Designing an antibody Fv against a Hyphomicrobium aryl-sulfate sulfotransferase

How do you cover a surface where acidic and basic side chains sit right beside hydrophobic ones? Burying a charge costs hydration that the binder has to repay. That is the problem on this largely helical site of an aryl-sulfate sulfotransferase from an unclassified Hyphomicrobium (the sequence may be one domain of it). All structures and binding changes here are computed, and none is confirmed by measurement.

Target: MAKSAVTRPIKRSFSIGGHRTSISLEADFWSALKEVAARERLPLAKLVATIDQSRGEAGLSSAVRIWLLKYFQDRAPNSKA

Starting Fv: VH: QVQLKESGPGLVAPSQSLSITCTVSGFSLTDPEDNWVRQPPGKGLEWLGMIDSSGKTGYNSALKSRLSISKDNSKSQVFLKMNSLHTDDTARYYCARTPSGALAYWGQGTTLTVSS VL: DIQMTQSPASLSASVGETVTITCRASGNIYKRLAWYQQKQGKSPQLLVYYAVLLADGVPSRFSGSGSGTQYSLKINSLQPEDFGSYYCQHYDNYPYTFGGGTKLEIK

The predicted pose of the binder on its target:
Amino acid sequence: MAKSAVTRPIKRSFSIGGHRTSISLEADFWSALKEVAARERLPLAKLVATIDQSRGEAGLSSAVRIWLLKYFQDRAPNSKA
Amino acid sequence: QVQLKESGPGLVAPSQSLSITCTVSGFSLTDPEDNWVRQPPGKGLEWLGMIDSSGKTGYNSALKSRLSISKDNSKSQVFLKMNSLHTDDTARYYCARTPSGALAYWGQGTTLTVSS
Amino acid sequence: DIQMTQSPASLSASVGETVTITCRASGNIYKRLAWYQQKQGKSPQLLVYYAVLLADGVPSRFSGSGSGTQYSLKINSLQPEDFGSYYCQHYDNYPYTFGGGTKLEIK
Repeated sequence: MAKSAVTRPIKRSFSIGGHRTSISLEADFWSALKEVAARERLPLAKLVATIDQSRGEAGLSSAVRIWLLKYFQDRAPNSKA
Repeated sequence: QVQLKESGPGLVAPSQSLSITCTVSGFSLTDPEDNWVRQPPGKGLEWLGMIDSSGKTGYNSALKSRLSISKDNSKSQVFLKMNSLHTDDTARYYCARTPSGALAYWGQGTTLTVSS
Repeated sequence: DIQMTQSPASLSASVGETVTITCRASGNIYKRLAWYQQKQGKSPQLLVYYAVLLADGVPSRFSGSGSGTQYSLKINSLQPEDFGSYYCQHYDNYPYTFGGGTKLEIK
């Protein structure tokens, strides 16, 4: 049985708008981010850029986690009417 | 760079069938989706249907019974067929290609006139 | 099927003004929305995808916004070359559908 383990955050860097940006996410969040990028048919960096544009004062890693939570909540079966 | 060019019959009588070919050239996109869109004279854009890299199709619900989209990957061609033409089918027909659902690459379009 | 309601159908504005075009979807399209510009006699050209991302080469005076069922295209500091027709289109699930279009006329 293969399962995702909860691990320490993994740091990865991106080029966004011509600037290097780093985010640190746990493995399950990296997997979720890649899954969303595939669903939306966006390069991972473009998806992170859309989150970065809307994050306000939040740190980018925290904004990504919250954004992912809301993404899946909004698409859950039986969303509130 | 990706280029698309539509070719079709130009003028067709009512009740006949249409066949339009989209020829794609240049560098290919990863997992491309080819779409057909039409525009009647002086009117807006109407999505007709698509075919993806696996051969799966989707169609405009109002036109589904008259439409068929297919492709020949060895020739880099996508085909639109439409049966039972009416004068209302007079339009410019475009093929468009996308990796993401948003139509990034468009052909120049080809005009179909349906007239007695 | 999702219906796209685009407004206004036509719009007249002067060079230098800011204009906004709106689209409402009949159900949630999850930001899977594109905007196109079509100049007379030409093929449509992609301006915005995923509601907010500018296509390559599109001037920064264009911006898209929205989520859920409500979306907008804004053109700041209108230029003469912005004259033409604009269409929204969702690409959430098949069938895809276009809005009815907005004809932008420069006064």

Numbering is sequential along each chain, and binder residues are marked heavy or light. Each candidate is made from the reference, meaning the best design so far.

The first candidate is light L53F in CDR-L2, where the leucine rests against target Leu42, Lys46 and Thr50. Its predicted affinity trails the reference's by a wide margin. No reliable pose emerges, so I can only infer that leucine's shape suits this patch.

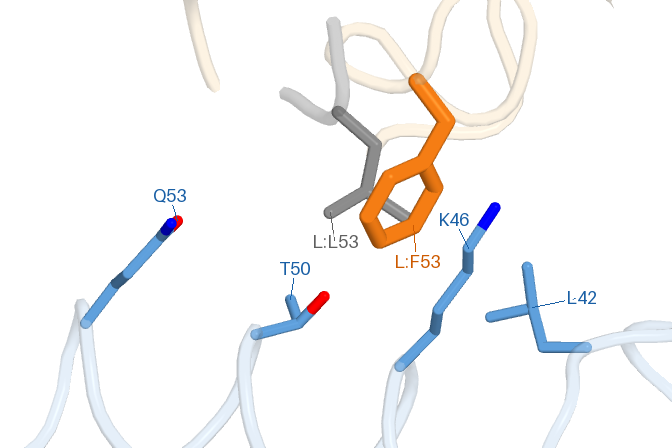
Light L53F near target Leu42, Lys46 and Thr50, with the old side chain gray, the new one orange and target residues blue. These views use one predicted model apiece and draw its polar contacts as dashes; the text follows the consensus of the predictions, so the two can differ.

Next come heavy G101R, light Y30W and light K31L. The CDR-H3 glycine grazes target Arg41; in CDR-L1, the tyrosine lies against target Asp74 and Arg75, and the lysine has no steady partner. In the model, the trio appears to boost binding and becomes the reference. Heavy Arg101 leans on target Arg41 despite their like charges, light Trp30 keeps the tyrosine's partners, and light Leu31 brushes target Trp67. Extra buried surface may help, though no single change can be credited.

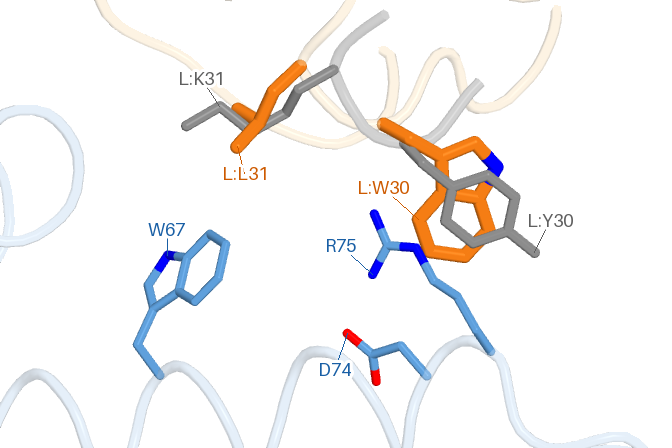
Light Y30W and K31L with target Trp67, Asp74 and Arg75.

Light Y49D, Y50L and D56E replace a framework tyrosine on target Leu42, a CDR-L2 tyrosine spanning target Glu40, Leu42 and Thr50, and an aspartate without steady contacts. This candidate is expected to bind far less avidly than the reference. It cannot be placed with confidence, plausibly because two rings covering the target leucine are gone.

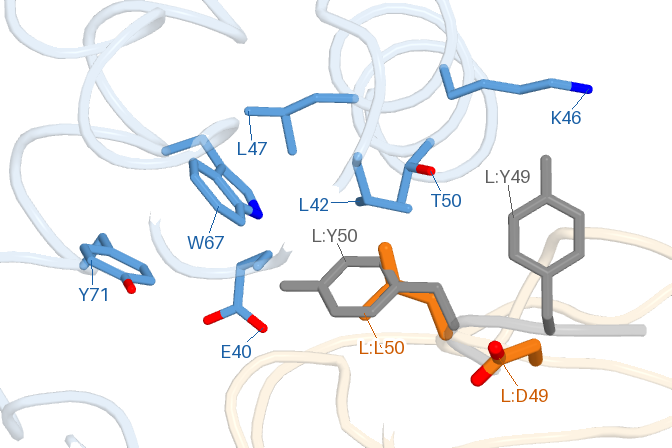
Light Y49D and Y50L with target Glu40, Leu42 and Thr50.

Heavy R101N and light L53W alter the arginine on target Arg41 and the leucine on target Leu42 and Lys46. With both, predicted binding falls below the reference. The pose shifts: heavy Asn101 only grazes target Glu40 and Arg41, while light Trp53 meets target Lys46 and Ala49 and hydrogen-bonds to Thr50. Light Trp30 trades target Arg75 for Lys70, and heavy Glu33 loses its salt bridge to target Arg41, which may outweigh the gains.

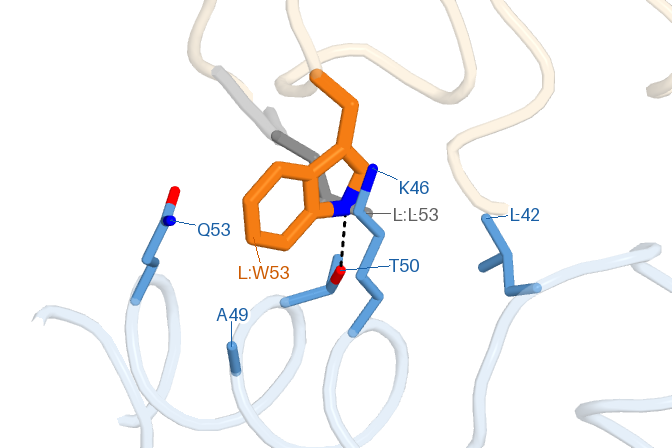
Light L53W with target Leu42, Lys46, Ala49 and Thr50.

Light W30F and Y50H shrink two rings, the first on target Asp74 and Arg75, the second on target Glu40, Leu42 and Thr50. The computed effect on binding is a large reduction. There is no trustworthy pose, but aromaticity alone seems insufficient at one or both positions.

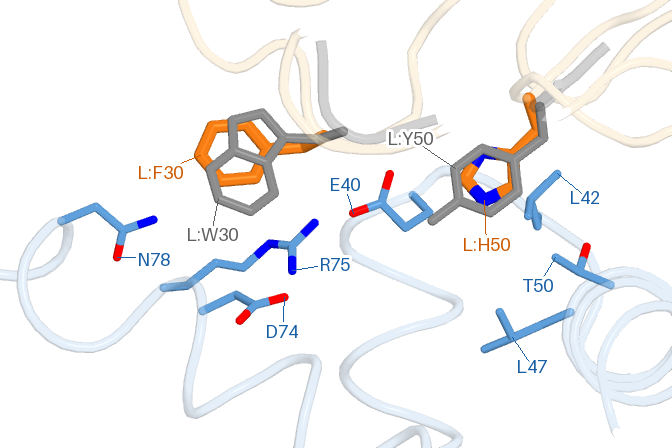
Light W30F and Y50H with target Glu40, Leu42, Asp74 and Arg75.

Heavy E33L, light L31Y and light D56V change the CDR-H1 glutamate paired with target Arg41, the leucine brushing target Trp67, and the unengaged aspartate. Modelled affinity falls far short of the reference's, and the placement is uncertain. Losing the salt bridge is a natural suspect, although the other changes could contribute.

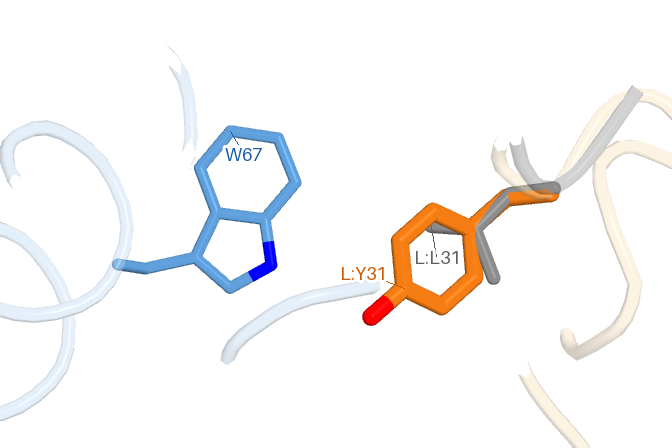
Light L31Y near target Trp67, laid onto the earlier design's pose.

Light Y49K changes just the framework tyrosine on target Leu42. By prediction, it compromises binding severely. No dependable complex results; lysine may be a poor cover for a hydrophobic residue, especially with target Lys46 nearby.

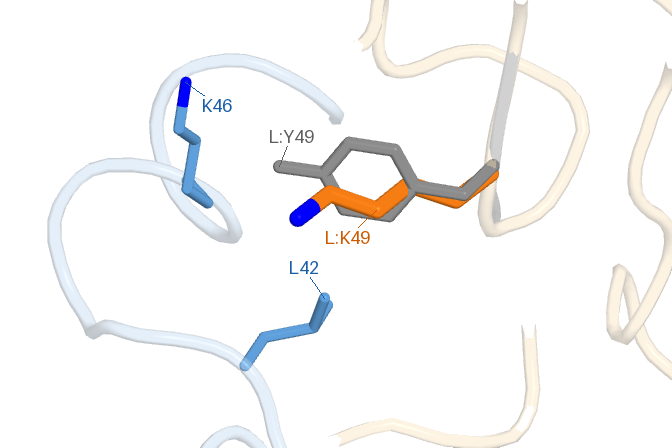
Light Y49K near target Leu42 and Lys46, laid onto the earlier design's pose.

Light W30Q and L53Q put amides in place of the tryptophan on target Asp74 and Arg75 and the leucine on target Leu42 and Lys46. The model says this binder should bind less avidly than the reference. Light Gln30 only skims target Arg75, while light Gln53 lies along target Lys46 and hydrogen-bonds to its backbone and to Thr50. The new bonds apparently fail to repay the lost packing.

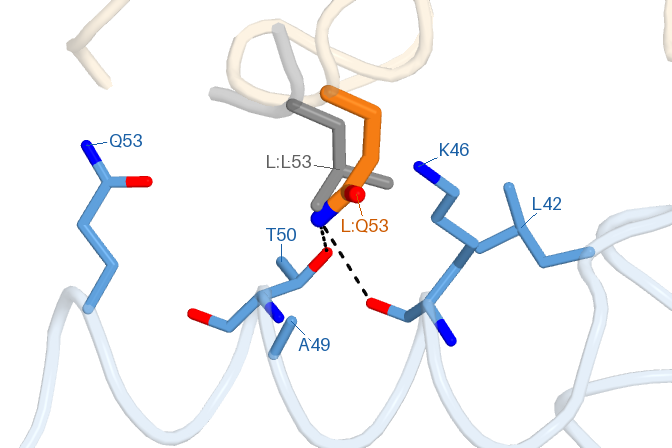
Light L53Q with target Leu42, Lys46 and Thr50.

Heavy D31Y replaces a CDR-H1 aspartate that, in the current reference, forms a salt bridge with target Arg41. The candidate is predicted to rank far below the reference as a binder. Its pose is unresolved, but tyrosine cannot supply the charge that probably helps hold this arginine.

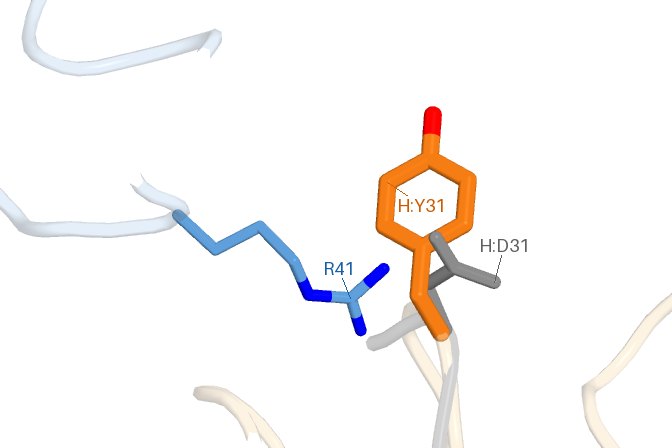
Heavy D31Y near target Arg41, laid onto the earlier design's pose.

Light R32Q neutralizes a CDR-L1 arginine that pairs with target Glu40 while sitting close to the like-charged target Arg75. The predicted effect is a steep loss of binding. No convincing pose remains, suggesting that the salt bridge is worth more than any relief from repulsion.

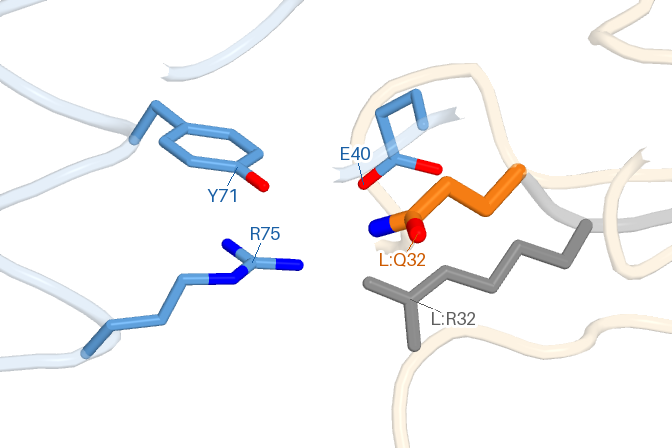
Light R32Q with target Glu40, Tyr71 and Arg75.

Heavy D31E lengthens the aspartate paired with target Arg41 by one methylene. Its computed affinity trails the reference's. The glutamate makes only glancing contact with that arginine, light Trp30 trades target Arg75 for Pro77, and light Arg32 is no longer close to target Arg75. Since the charge is unchanged, geometry probably matters too.

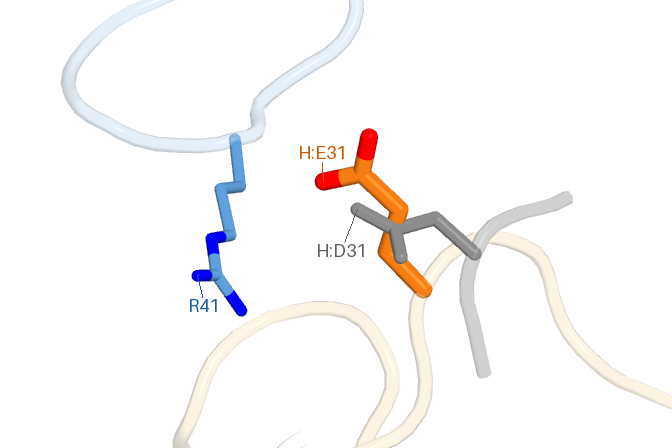
Heavy D31E with target Arg41.

Heavy R101K, light R32K and light Y50A alter the arginines facing target Arg41 and Glu40, respectively, and the tyrosine over target Glu40, Leu42 and Thr50. In the calculation, the set appears to weaken binding greatly. With no credible pose, I suspect the missing ring, but the lysines may also be imperfect stand-ins.

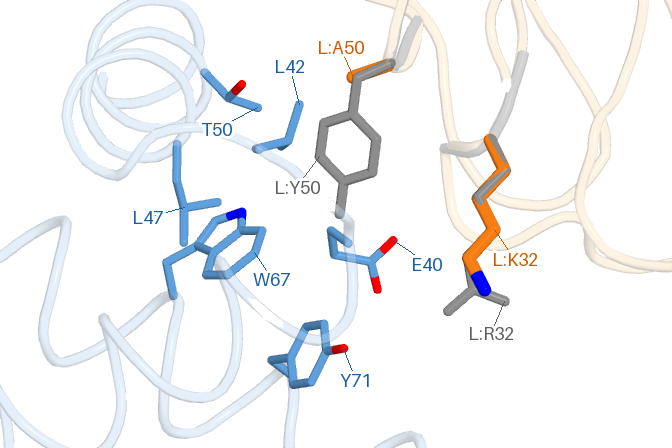
Light R32K and Y50A near target Glu40, Leu42 and Thr50, laid onto the earlier design's pose.

Heavy S100E and light Y94P replace a CDR-H3 serine grazing target Arg41 and a CDR-L3 tyrosine with no steady target contact. This binder is expected to bind more avidly than the reference, and both changes carry forward. Heavy Glu100 lightly touches target Arg41 and Pro43, while light Pro94 remains unengaged. An acid may suit this basic neighborhood, but such faint contacts do not settle the cause.

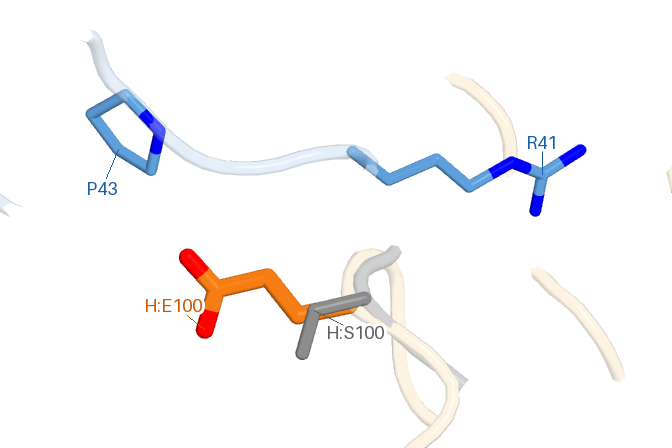
Heavy S100E with target Arg41 and Pro43.

Heavy R101A and light W30R change the arginine on target Arg41 and the tryptophan on target Asp74 and Arg75. Predicted binding ranks far below the reference. The model finds no firm placement, perhaps because both packing contacts suffer and a new positive charge approaches target Arg75.

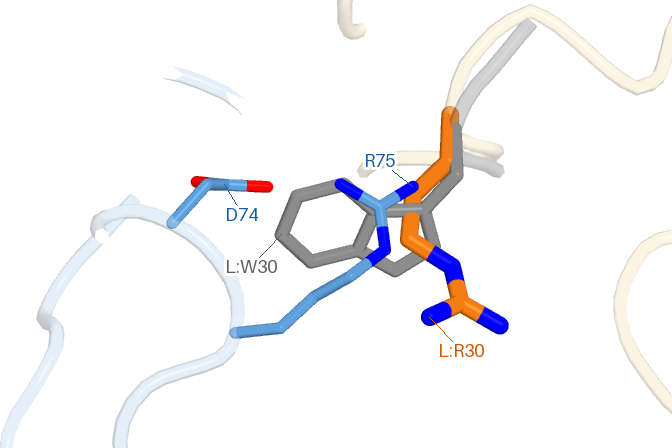
Light W30R with target Asp74 and Arg75.

Light Y49F removes only the hydroxyl from the tyrosine on target Leu42. The modelled effect on binding is a large reduction. Yet the phenylalanine sits against target Leu42 and Lys46, so the contacts do not explain the drop. A polar role for the hydroxyl is a reasonable guess.

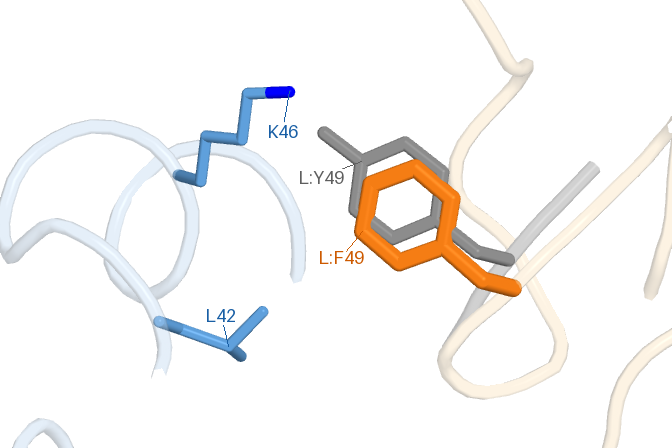
Light Y49F with target Leu42 and Lys46.

Heavy R101Y and light Y50R exchange residue types between the arginine on target Arg41 and the tyrosine on target Glu40, Leu42 and Thr50. Predicted affinity lags far behind the reference's, with no reliable pose. Every replacement of light Tyr50 has fared this way, which hints at its importance, though each came with other changes.

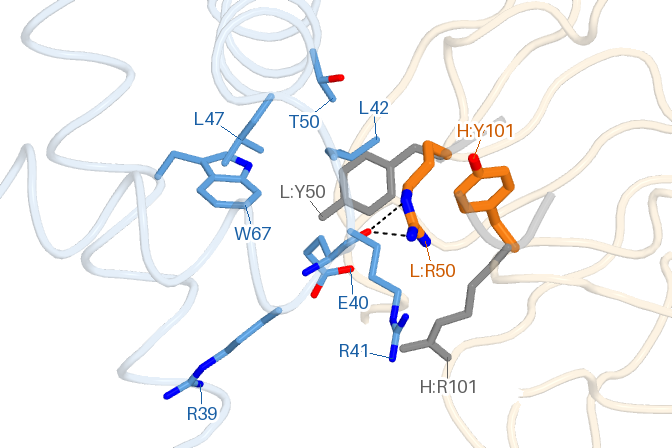
Heavy R101Y and light Y50R with target Glu40, Arg41, Leu42 and Thr50.

Heavy P99V replaces a CDR-H3 proline that just reaches target Arg41. In the model it appears to boost binding, and it is kept. The valine has no steady target contact, but heavy Glu100 now forms a salt bridge with target Lys46. Light Tyr49 leaves target Leu42 and hydrogen-bonds to that same lysine, while light Leu53 gains contact with target Leu42. Releasing proline's backbone constraint may let the loop and its neighbors settle differently.

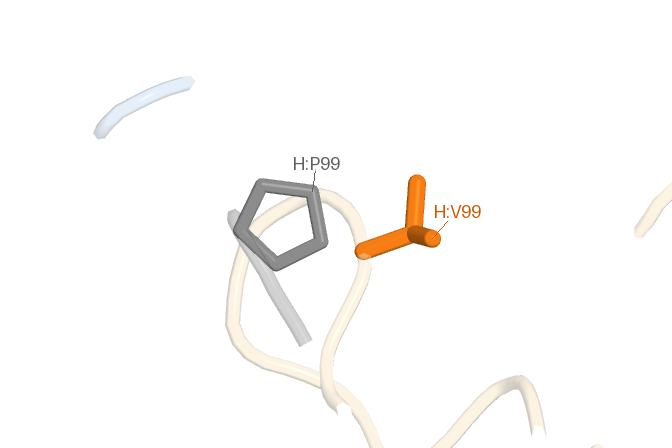
Heavy P99V, with no target residue close enough to be drawn.

That makes the best design heavy P99V, S100E and G101R with light Y30W, K31L and Y94P. It is predicted to bind far better than the start, and its interface is modelled with confidence.

Final Fv: VH: QVQLKESGPGLVAPSQSLSITCTVSGFSLTDPEDNWVRQPPGKGLEWLGMIDSSGKTGYNSALKSRLSISKDNSKSQVFLKMNSLHTDDTARYYCARTVERALAYWGQGTTLTVSS VL: DIQMTQSPASLSASVGETVTITCRASGNIWLRLAWYQQKQGKSPQLLVYYAVLLADGVPSRFSGSGSGTQYSLKINSLQPEDFGSYYCQHYDNPPYTFGGGTKLEIK

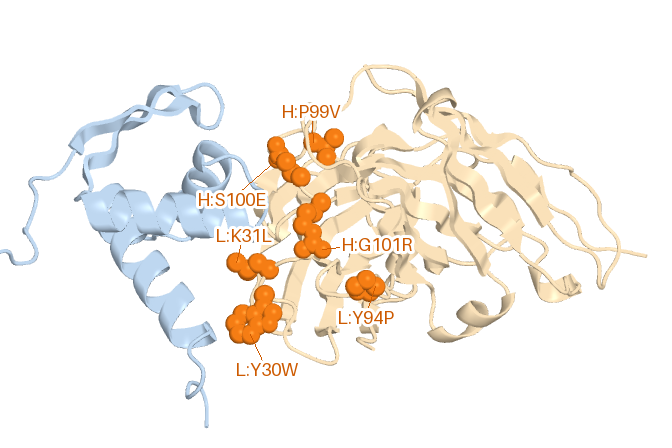
The final complex, with the target pale blue, the binder pale orange and side chains that differ from the start as orange spheres.

For this target, the predictions favor well-placed countercharges around a covered hydrophobic patch. Target Arg41 takes heavy Glu33, target Lys46 takes heavy Glu100 and a hydrogen bond from light Tyr49, and target Glu40 takes light Arg32. Aspartate is also preferred at heavy 31, although its salt bridge is not among the final contacts. For packing, the models favor light Tyr50 and Leu53 over target Leu42 and Thr50, light Val52 against target Thr50 and Gln53, a large ring at light 30 over target Asp74 and Arg75, and heavy Arg101 along target Arg41. Valine is preferred to proline at heavy 99, apparently for indirect reasons.

The predictions argue against neutralizing the salt bridges, shrinking the interface rings, or putting an aromatic at light 53. Be wary even of conservative swaps, since heavy D31E and light Y49F each lower predicted binding on their own.